An isoleucine on a helix near the C-terminus of RelE, a bacterial addiction module toxin, lies in the midst of the site considered here. Around it are other aliphatic side chains, a short stretch of strand and a scattering of charged residues. The binder is a nanobody, and its substitutions are tested one at a time on the template, the best design so far. All structures and binding effects described here come from computation, and none has been measured.

The target sequence is: MQTVIETEEYLKDAKRVGLSEQERMSIVEYFARHPDAGDEIQGTGGARKVRFAGKGKGKRGGYRVITFFSGTDIPVFLLNVFAKNERIDLSQAERNELKVILGTLAAAYRRKRAR

The starting nanobody sequence is: QVQLQESGGGLVAAGGSLRLSCAASGNTDWIISMGWYRQAPGKERELVASINSNGSTKYADSVKGRFTISRDNAKNTVYLAMASLKPEDTAVYYCAAKVLDPGRIFVRLADGIAYWGQGTQVTVSS

Computed backbone of the complex, before any changes:
């Protein structure tokens, strides 16, 4: 099982879209067992998108979780979560910026571990 | 916490050259990009040149072909080589670093915390 980190932005998203504590726990456990799950977002250097079915009532249908997976030697990061009706199209410029940021994150974690 | 120390400014005749240096210290492993901005009197601070952690560079149109940004990874130091200087290049030049905050990464906007040097004056006489 791999370490999973819920970022502050992910936790803000989770509150905004109304994820229960049980749903948060289930998502964490899923990525701990399947850290490379989902479809890679092209040009981002490792961001991935995974759909989850919602357990919510009313109009909630499901969620899309954005993760960063770089290898088994560093944690998988939960970056954002969106409701299924939210738009998450990224421009090429946004993808390029995210690639630099995610590469920096991975390199920094690997240097921390090497010490 | 990243600290930036600039050096290399001064007075130079038009057509001359200067090299600015910016040494970074502190938590430098988290730097996403470093660069130079300048502010002339009565004007807004503008980007001059930047270099990302992957080596990619950007330049303002007004300095392309005359200025070169480079980085010495071993010293965590960024340089701005300025050639063919013009009076219009007169400004205070600021080093800046964009530093990753791991808790604030998000897909749409991954903003870091900006750190600034104290500024160094470049004056180009005609």
């Amino acid at each position: 099982m791999q370490t999973v980190i819920e970022t502050e932005e992910y936790l803000k998203d989770a509150k905004r879209v109304g994820l229960s504590e049980q749903e948060r726990m289930s998502i964490v456990e899923y990525f701990a067992r399947h850290p490379d799950a989902g479809d890679e977002i092209q040009g981002t250097g490792g961001a991935r998108k995974v759909r989850f079915a919602g357990k919510g009532k009313g109009k909630r249908g499901g969620y899309r979780v954005i993760t960063f997976f770089s290898g088994t030697d560093i944690p998988v990061f939960l970056l954002n979560v969106f409701a299924k009706n939210e738009r998450i199209d990224l421009s090429q410029a946004e993808r390029n910026e995210l690639k630099v940021i995610l590469g920096t994150l991975a390199a920094a974690y690997r240097r921390k571990r090497a010490r | 916490q990243v600290q930036l120390q600039e050096s290399g400014g001064g007075l130079v005749a038009a057509g001359g050259s200067l090299r600015l240096s910016c040494a970074a210290s502190g938590n430098t492993d988290w730097i996403i990009s470093m660069g130079w901005y300048r502010q002339a009197p009565g004007k807004e601070r503008e980007l001059v040149a930047s270099i990302n952690s992957n080596g990619s560079t950007k330049y303002a149109d007004s300095v392309k072909g005359r200025f070169t940004i480079s980085r010495d990874n071993a010293k965590n130091t960024v340089y701005l080589a300025m050639a063919s200087l013009k009076p219009e290049d007169t400004a205070v030049y600021y080093c800046a670093a964009k530093v990753l905050d791991p808790g604030r990464i998000f897909v749409r906007l991954a903003d870091g915390i900006a750190y600034w040097g104290q500024g160094t004056q470049v004056t180009v006489s005609s």

Numbering is sequential along each chain and follows no antibody scheme. At the outset, CDR1 and CDR2 lie along the target helix spanning V100 to R111, while CDR3 reaches from that helix to target E8, E9 and the strand around N80.

The first variant is G103D, in CDR3, where the glycine forms backbone-to-backbone hydrogen bonds with target E8 and E9. The substitution is predicted to impair binding and is set aside. No reliable bound arrangement emerges. Aspartate may be repelled by the two glutamates, or may resist a backbone conformation that glycine adopts easily.

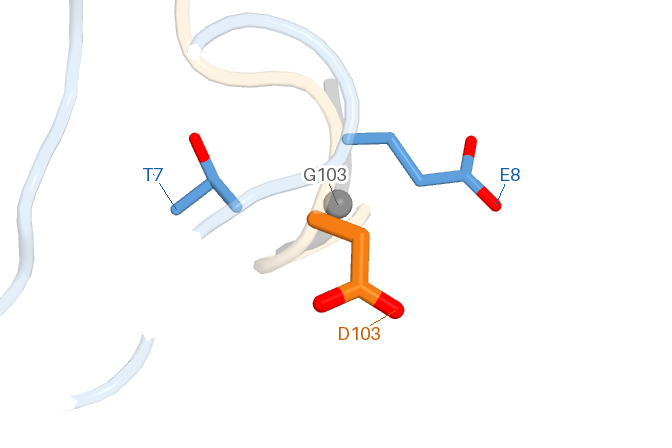
G103D is shown near target T7 and E8, with the old side chain gray, the new one orange and target residues blue. These views use one predicted model apiece and draw its polar contacts as dashes; the description keeps to bonds found in a majority of the models.

Next door, R104G removes an arginine that only grazes target E8 and E9. Predicted binding is reduced, so arginine stays. The complex cannot be modelled with confidence, and the slight original contact explains little. Positive charge near the acidic patch may help, or a second consecutive glycine may loosen the loop.

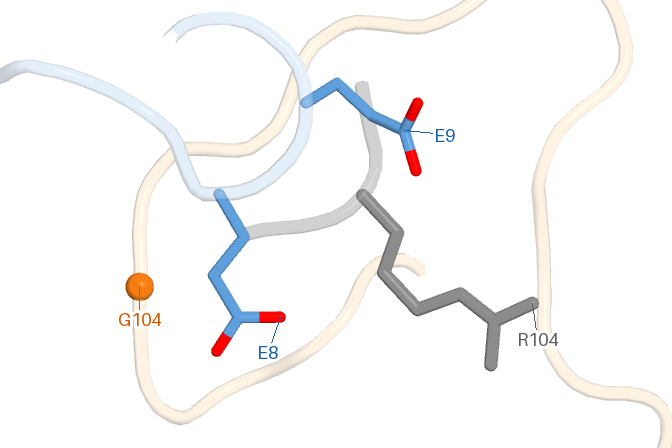
R104G is overlaid on the template's pose beside target E8 and E9.

L100Y puts an aromatic ring in place of a CDR3 leucine that rests against target T104 and L105. This variant is expected to be a weaker binder and is dropped. Its placement is uncertain, but tyrosine is plausibly too bulky for the space beside the helix.

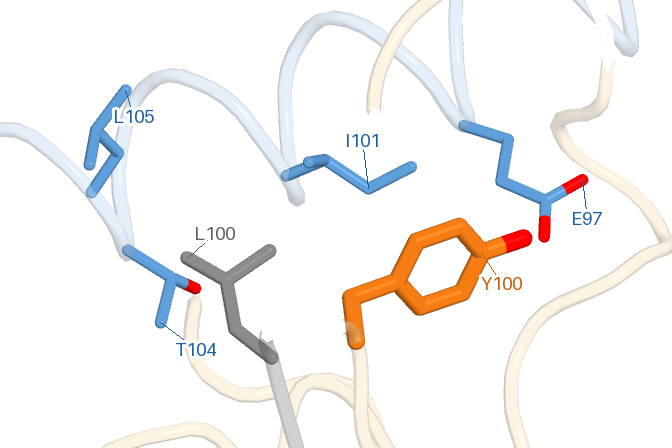
L100Y is shown with target E97, I101, T104 and L105.

L100T offers the same target residues, T104 and L105, a smaller, branched side chain. It is predicted to be damaging, and leucine remains. Again no dependable pose results. Threonine probably supplies too little nonpolar surface, and its hydroxyl is costly to bury without a partner.

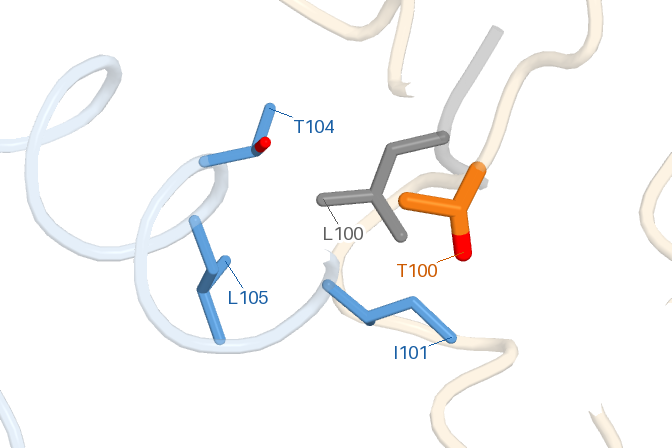
L100T is shown with target I101, T104 and L105.

F106G strips the side chain from a CDR3 phenylalanine that lies against target E9. Predicted binding is improved, and this variant becomes the template. The glycine only brushes target E9, L79, N80 and L98, and binder A110 loses its contact with target I101. Added packing at this position cannot explain the gain; more likely, removing the ring relieves crowding or lets the loop bend more comfortably.

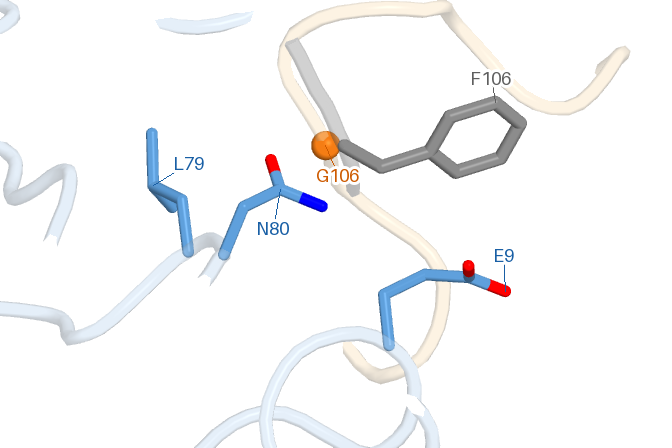
F106G is shown with target E9, L79 and N80.

G106L places an aliphatic side chain where the new glycine skims target E9, L79, N80 and L98. The variant is expected to be a much weaker binder, so glycine is retained. No convincing complex is obtained. Since both leucine and phenylalanine fare worse than glycine, this position seems to need either minimal bulk or glycine's backbone freedom.

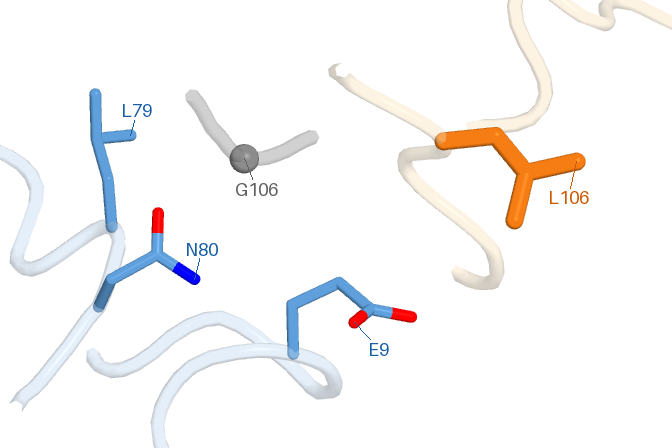
G106L is overlaid on the template's pose beside target E9, L79 and N80.

At the base of CDR3, K98P replaces a lysine in marginal contact with target E97. The substitution is predicted to be tolerated, but brings no advantage and is not adopted. Proline makes no persistent contact with the target, suggesting that the lysine contributes little in this template.

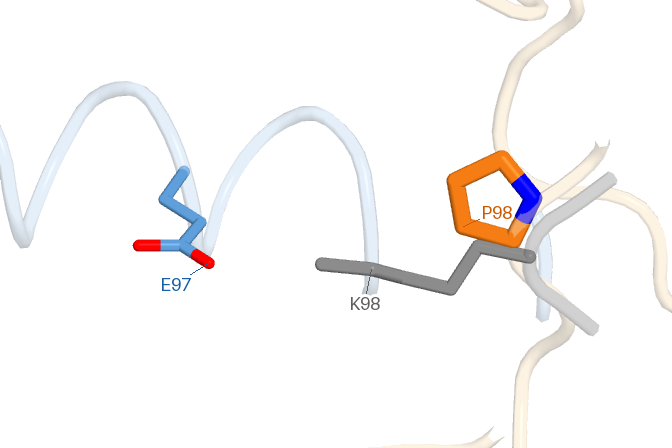
K98P is shown with target E97.

In CDR2, N52D changes an asparagine lying against target V100. Predicted binding is essentially unchanged, and the template keeps asparagine. Aspartate touches the same valine, presumably because the two side chains are alike in shape and the contact depends little on charge.

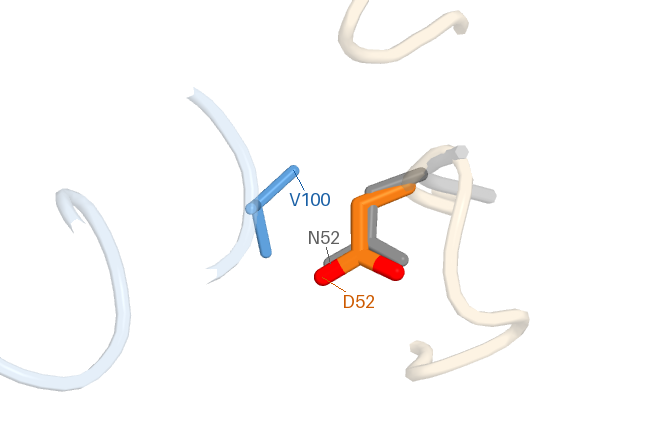
N52D is shown with target V100.

L100N introduces an amide where leucine, in the current template, contacts target I101, T104 and L105. It is predicted to be severely damaging and is discarded. The binder has no well-defined position on the target. Asparagine resembles leucine in outline, so the likely fault is polarity against a largely nonpolar helix face.

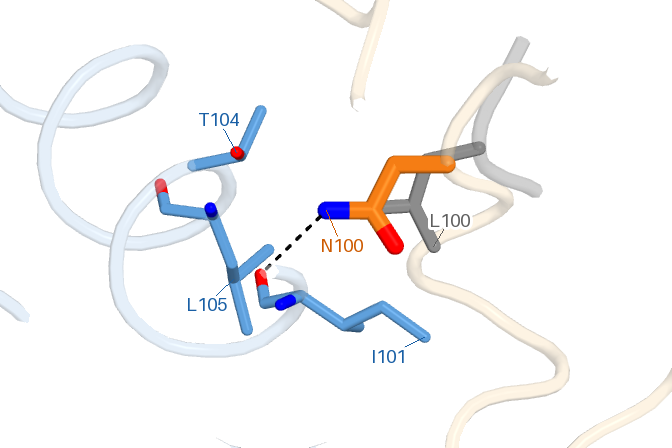
L100N is shown with target I101, T104 and L105.

V107N alters a CDR3 valine that nestles among target I66, F82, L90 and L98 while its backbone hydrogen-bonds to target N80. Predicted binding is sharply reduced, and valine stays. No trustworthy pose is found. An amide in this hydrophobic pocket would probably give up its hydrogen bonds to water and receive little in return.

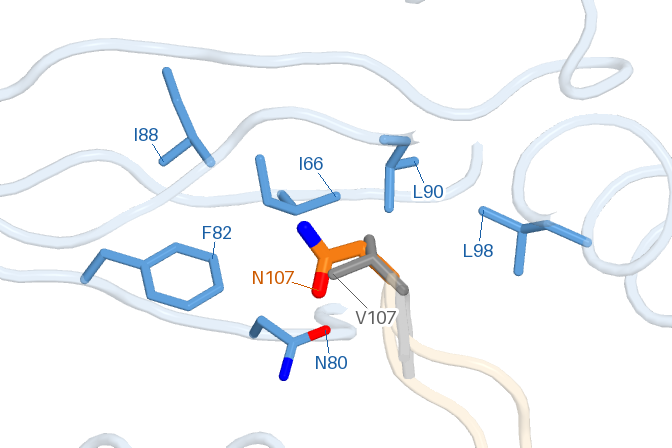
V107N is shown with target I66, N80, F82, I88, L90 and L98.

L100I exchanges the leucine on target I101, T104 and L105 for its isomer. This substitution is predicted to be advantageous and joins F106G in the template. Isoleucine keeps only the contact with target I101. Elsewhere, binder L109 gains packing against target E94, and binder R108 forms a salt bridge with target D13, though it also nears the like-charged target R16. Binder D29 stops packing against target R111. Branching at the β-carbon may settle CDR3 differently, but the threonine result suggests that the side chain must also be hydrophobic.

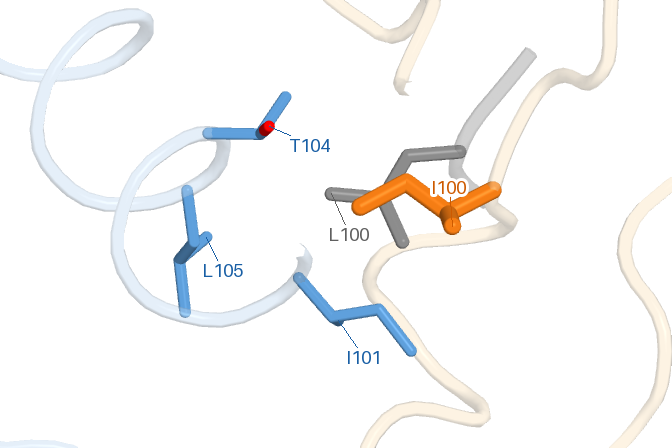
L100I is shown with target I101, T104 and L105.

Farther along CDR3, L109T shortens a leucine that lies across target E94, E97 and L98. Predicted binding is about the same, and the template is unaltered. Threonine instead touches and hydrogen-bonds to target E9. Binder V107 gains contacts with target I66 and L98, binder R108 trades its salt bridge to target D13 for a hydrogen bond to the target D89 backbone, and binder G103 loses its bond to target E9. The gains and losses apparently cancel.

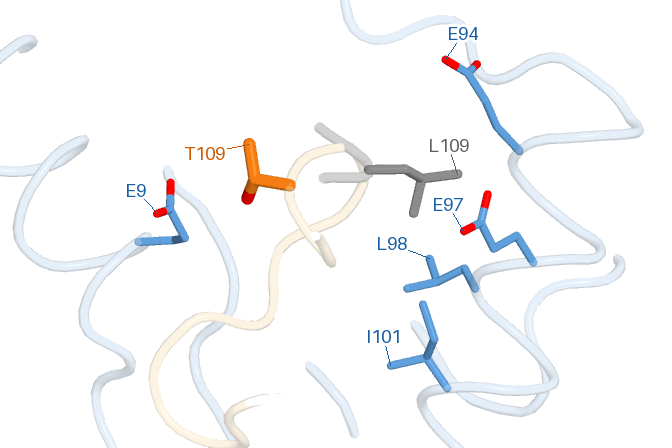
L109T is shown with target E9, E94, E97, L98 and I101.

I105V trims one carbon from a CDR3 isoleucine in contact with target I101 and L105. The change is predicted to improve binding and is carried forward. Valine retains only the contact with target I101, so the contacts alone do not account for the benefit. A smaller side chain with the same branching may let the loop sit against the helix with less strain.

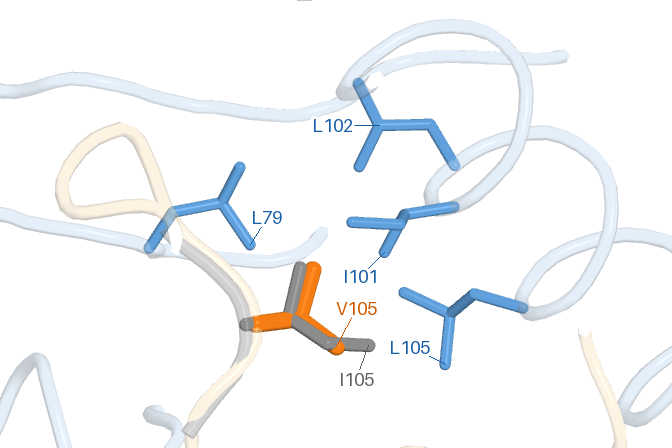
Binder substitution I105V is shown with target L79, I101, L102 and L105.

In CDR1, W30L replaces a tryptophan that covers target L105, A108 and Y109. The variant is expected to be a weaker binder and is not kept. Leucine reaches only A108. Binder D29 and P102 pick up contacts with target R111 and L105, respectively, but binder R108 loses its salt bridges to target E9 and D13. Leucine probably cannot match the broad surface of the indole ring.

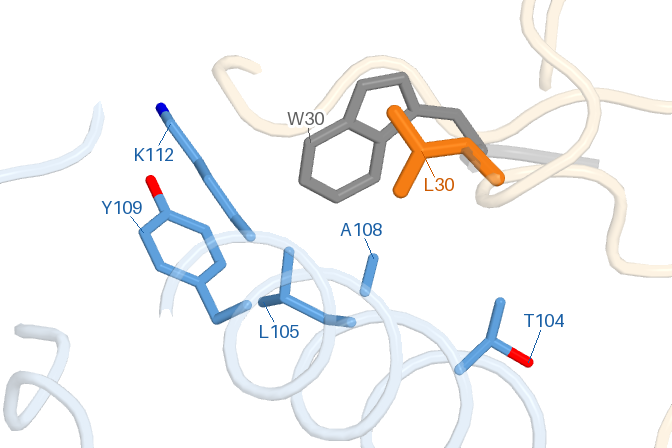
W30L is shown with target T104, L105, A108, Y109 and K112.

V105L lengthens the binder valine that rests on target I101. Predicted binding is reduced, so valine remains. Leucine still touches I101 and adds a backbone hydrogen bond to target T7, and some packing is gained elsewhere. However, target E9 loses both its backbone bond to binder G103 and its salt bridge to binder R108. The larger side chain may push the loop out of register, consistent with valine also outperforming isoleucine.

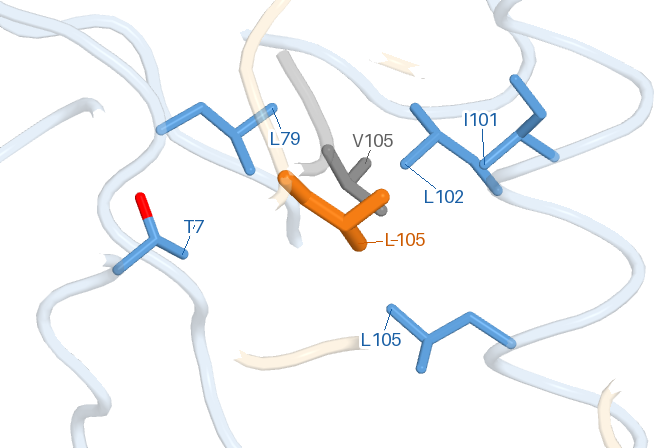
Binder substitution V105L is shown with target T7, L79, I101, L102 and L105.

V107I enlarges the valine that now contacts target F82 and L90 and bonds through its backbone to target N80. The substitution is predicted to be tolerated, without a gain that would change the template. Isoleucine preserves these interactions and also reaches target I66 and I88. Taken with V107N, this suggests that hydrophobic character matters more here than one extra carbon.

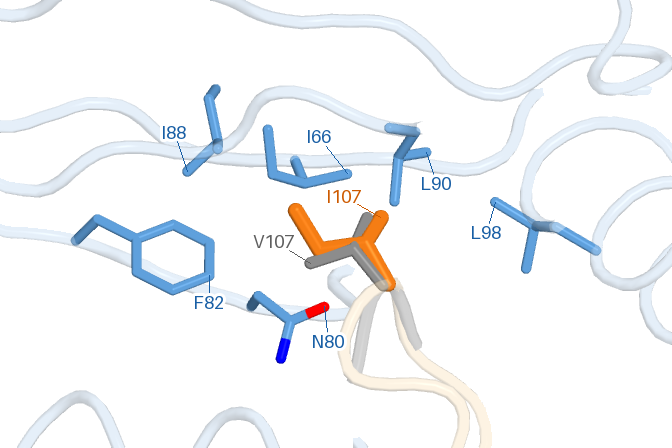
V107I is shown with target I66, N80, F82, I88, L90 and L98.

W30I sets a β-branched side chain in place of the tryptophan spanning target L105, A108 and Y109. It is predicted to impair binding greatly and is rejected. Isoleucine makes only glancing contact with target T104, and binder R108 loses its salt bridge to target E9. New packing by binder D29 and I100 does not compensate. The order of tryptophan, leucine and isoleucine seems to follow how much of this helical patch each covers.

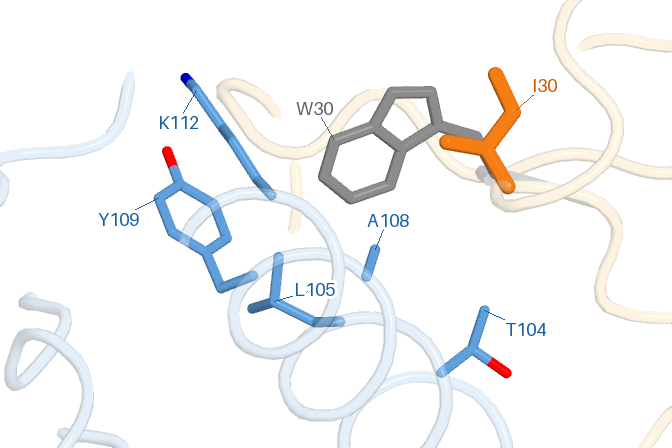
W30I is shown with target T104, L105, A108, Y109 and K112.

The best design overall is L100I/I105V/F106G. It is expected to be a much stronger binder than the starting nanobody, although its interface is modelled with only moderate confidence.

Its sequence is: QVQLQESGGGLVAAGGSLRLSCAASGNTDWIISMGWYRQAPGKERELVASINSNGSTKYADSVKGRFTISRDNAKNTVYLAMASLKPEDTAVYYCAAKVIDPGRVGVRLADGIAYWGQGTQVTVSS

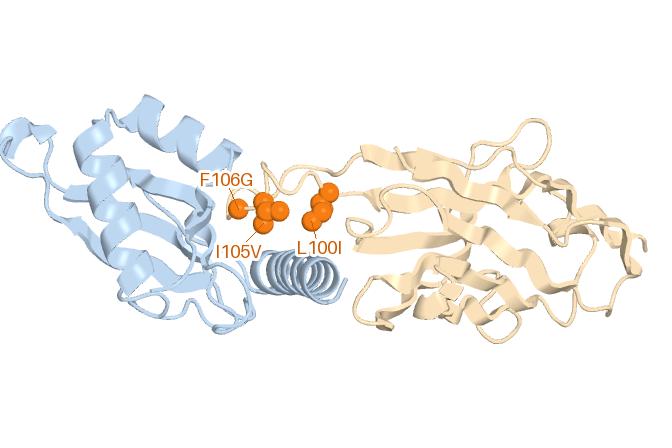
The final complex is shown with the target pale blue, the binder pale orange and the side chains that differ from the start as orange spheres.

For this target, the predictions favor a broad aromatic residue in CDR1 and compact hydrophobic residues in CDR3. Binder W30 covers target L105, A108 and Y109. Binder I100 and V105, both nonpolar and β-branched, meet target I101. Valine or isoleucine at binder position 107 occupies the pocket by target F82 and L90, with its backbone bonded to target N80. Glycine is favored at binder position 103, which pairs with the backbone of target E8 and E9, and at 106, while arginine is preferred to glycine at 104.

Modelled salt bridges flank these contacts, joining binder D29 to target R111 and R115 and binder R108 to target E9 and D13, though no substitution tests them directly. Binder positions 52, 98 and 109 each accept the one alternative tried. The changes to avoid, according to the predictions, are polar side chains at binder positions 100 and 107, tyrosine at 100, aspartate at 103, extra bulk at 105 or 106, and a smaller aliphatic residue in place of W30.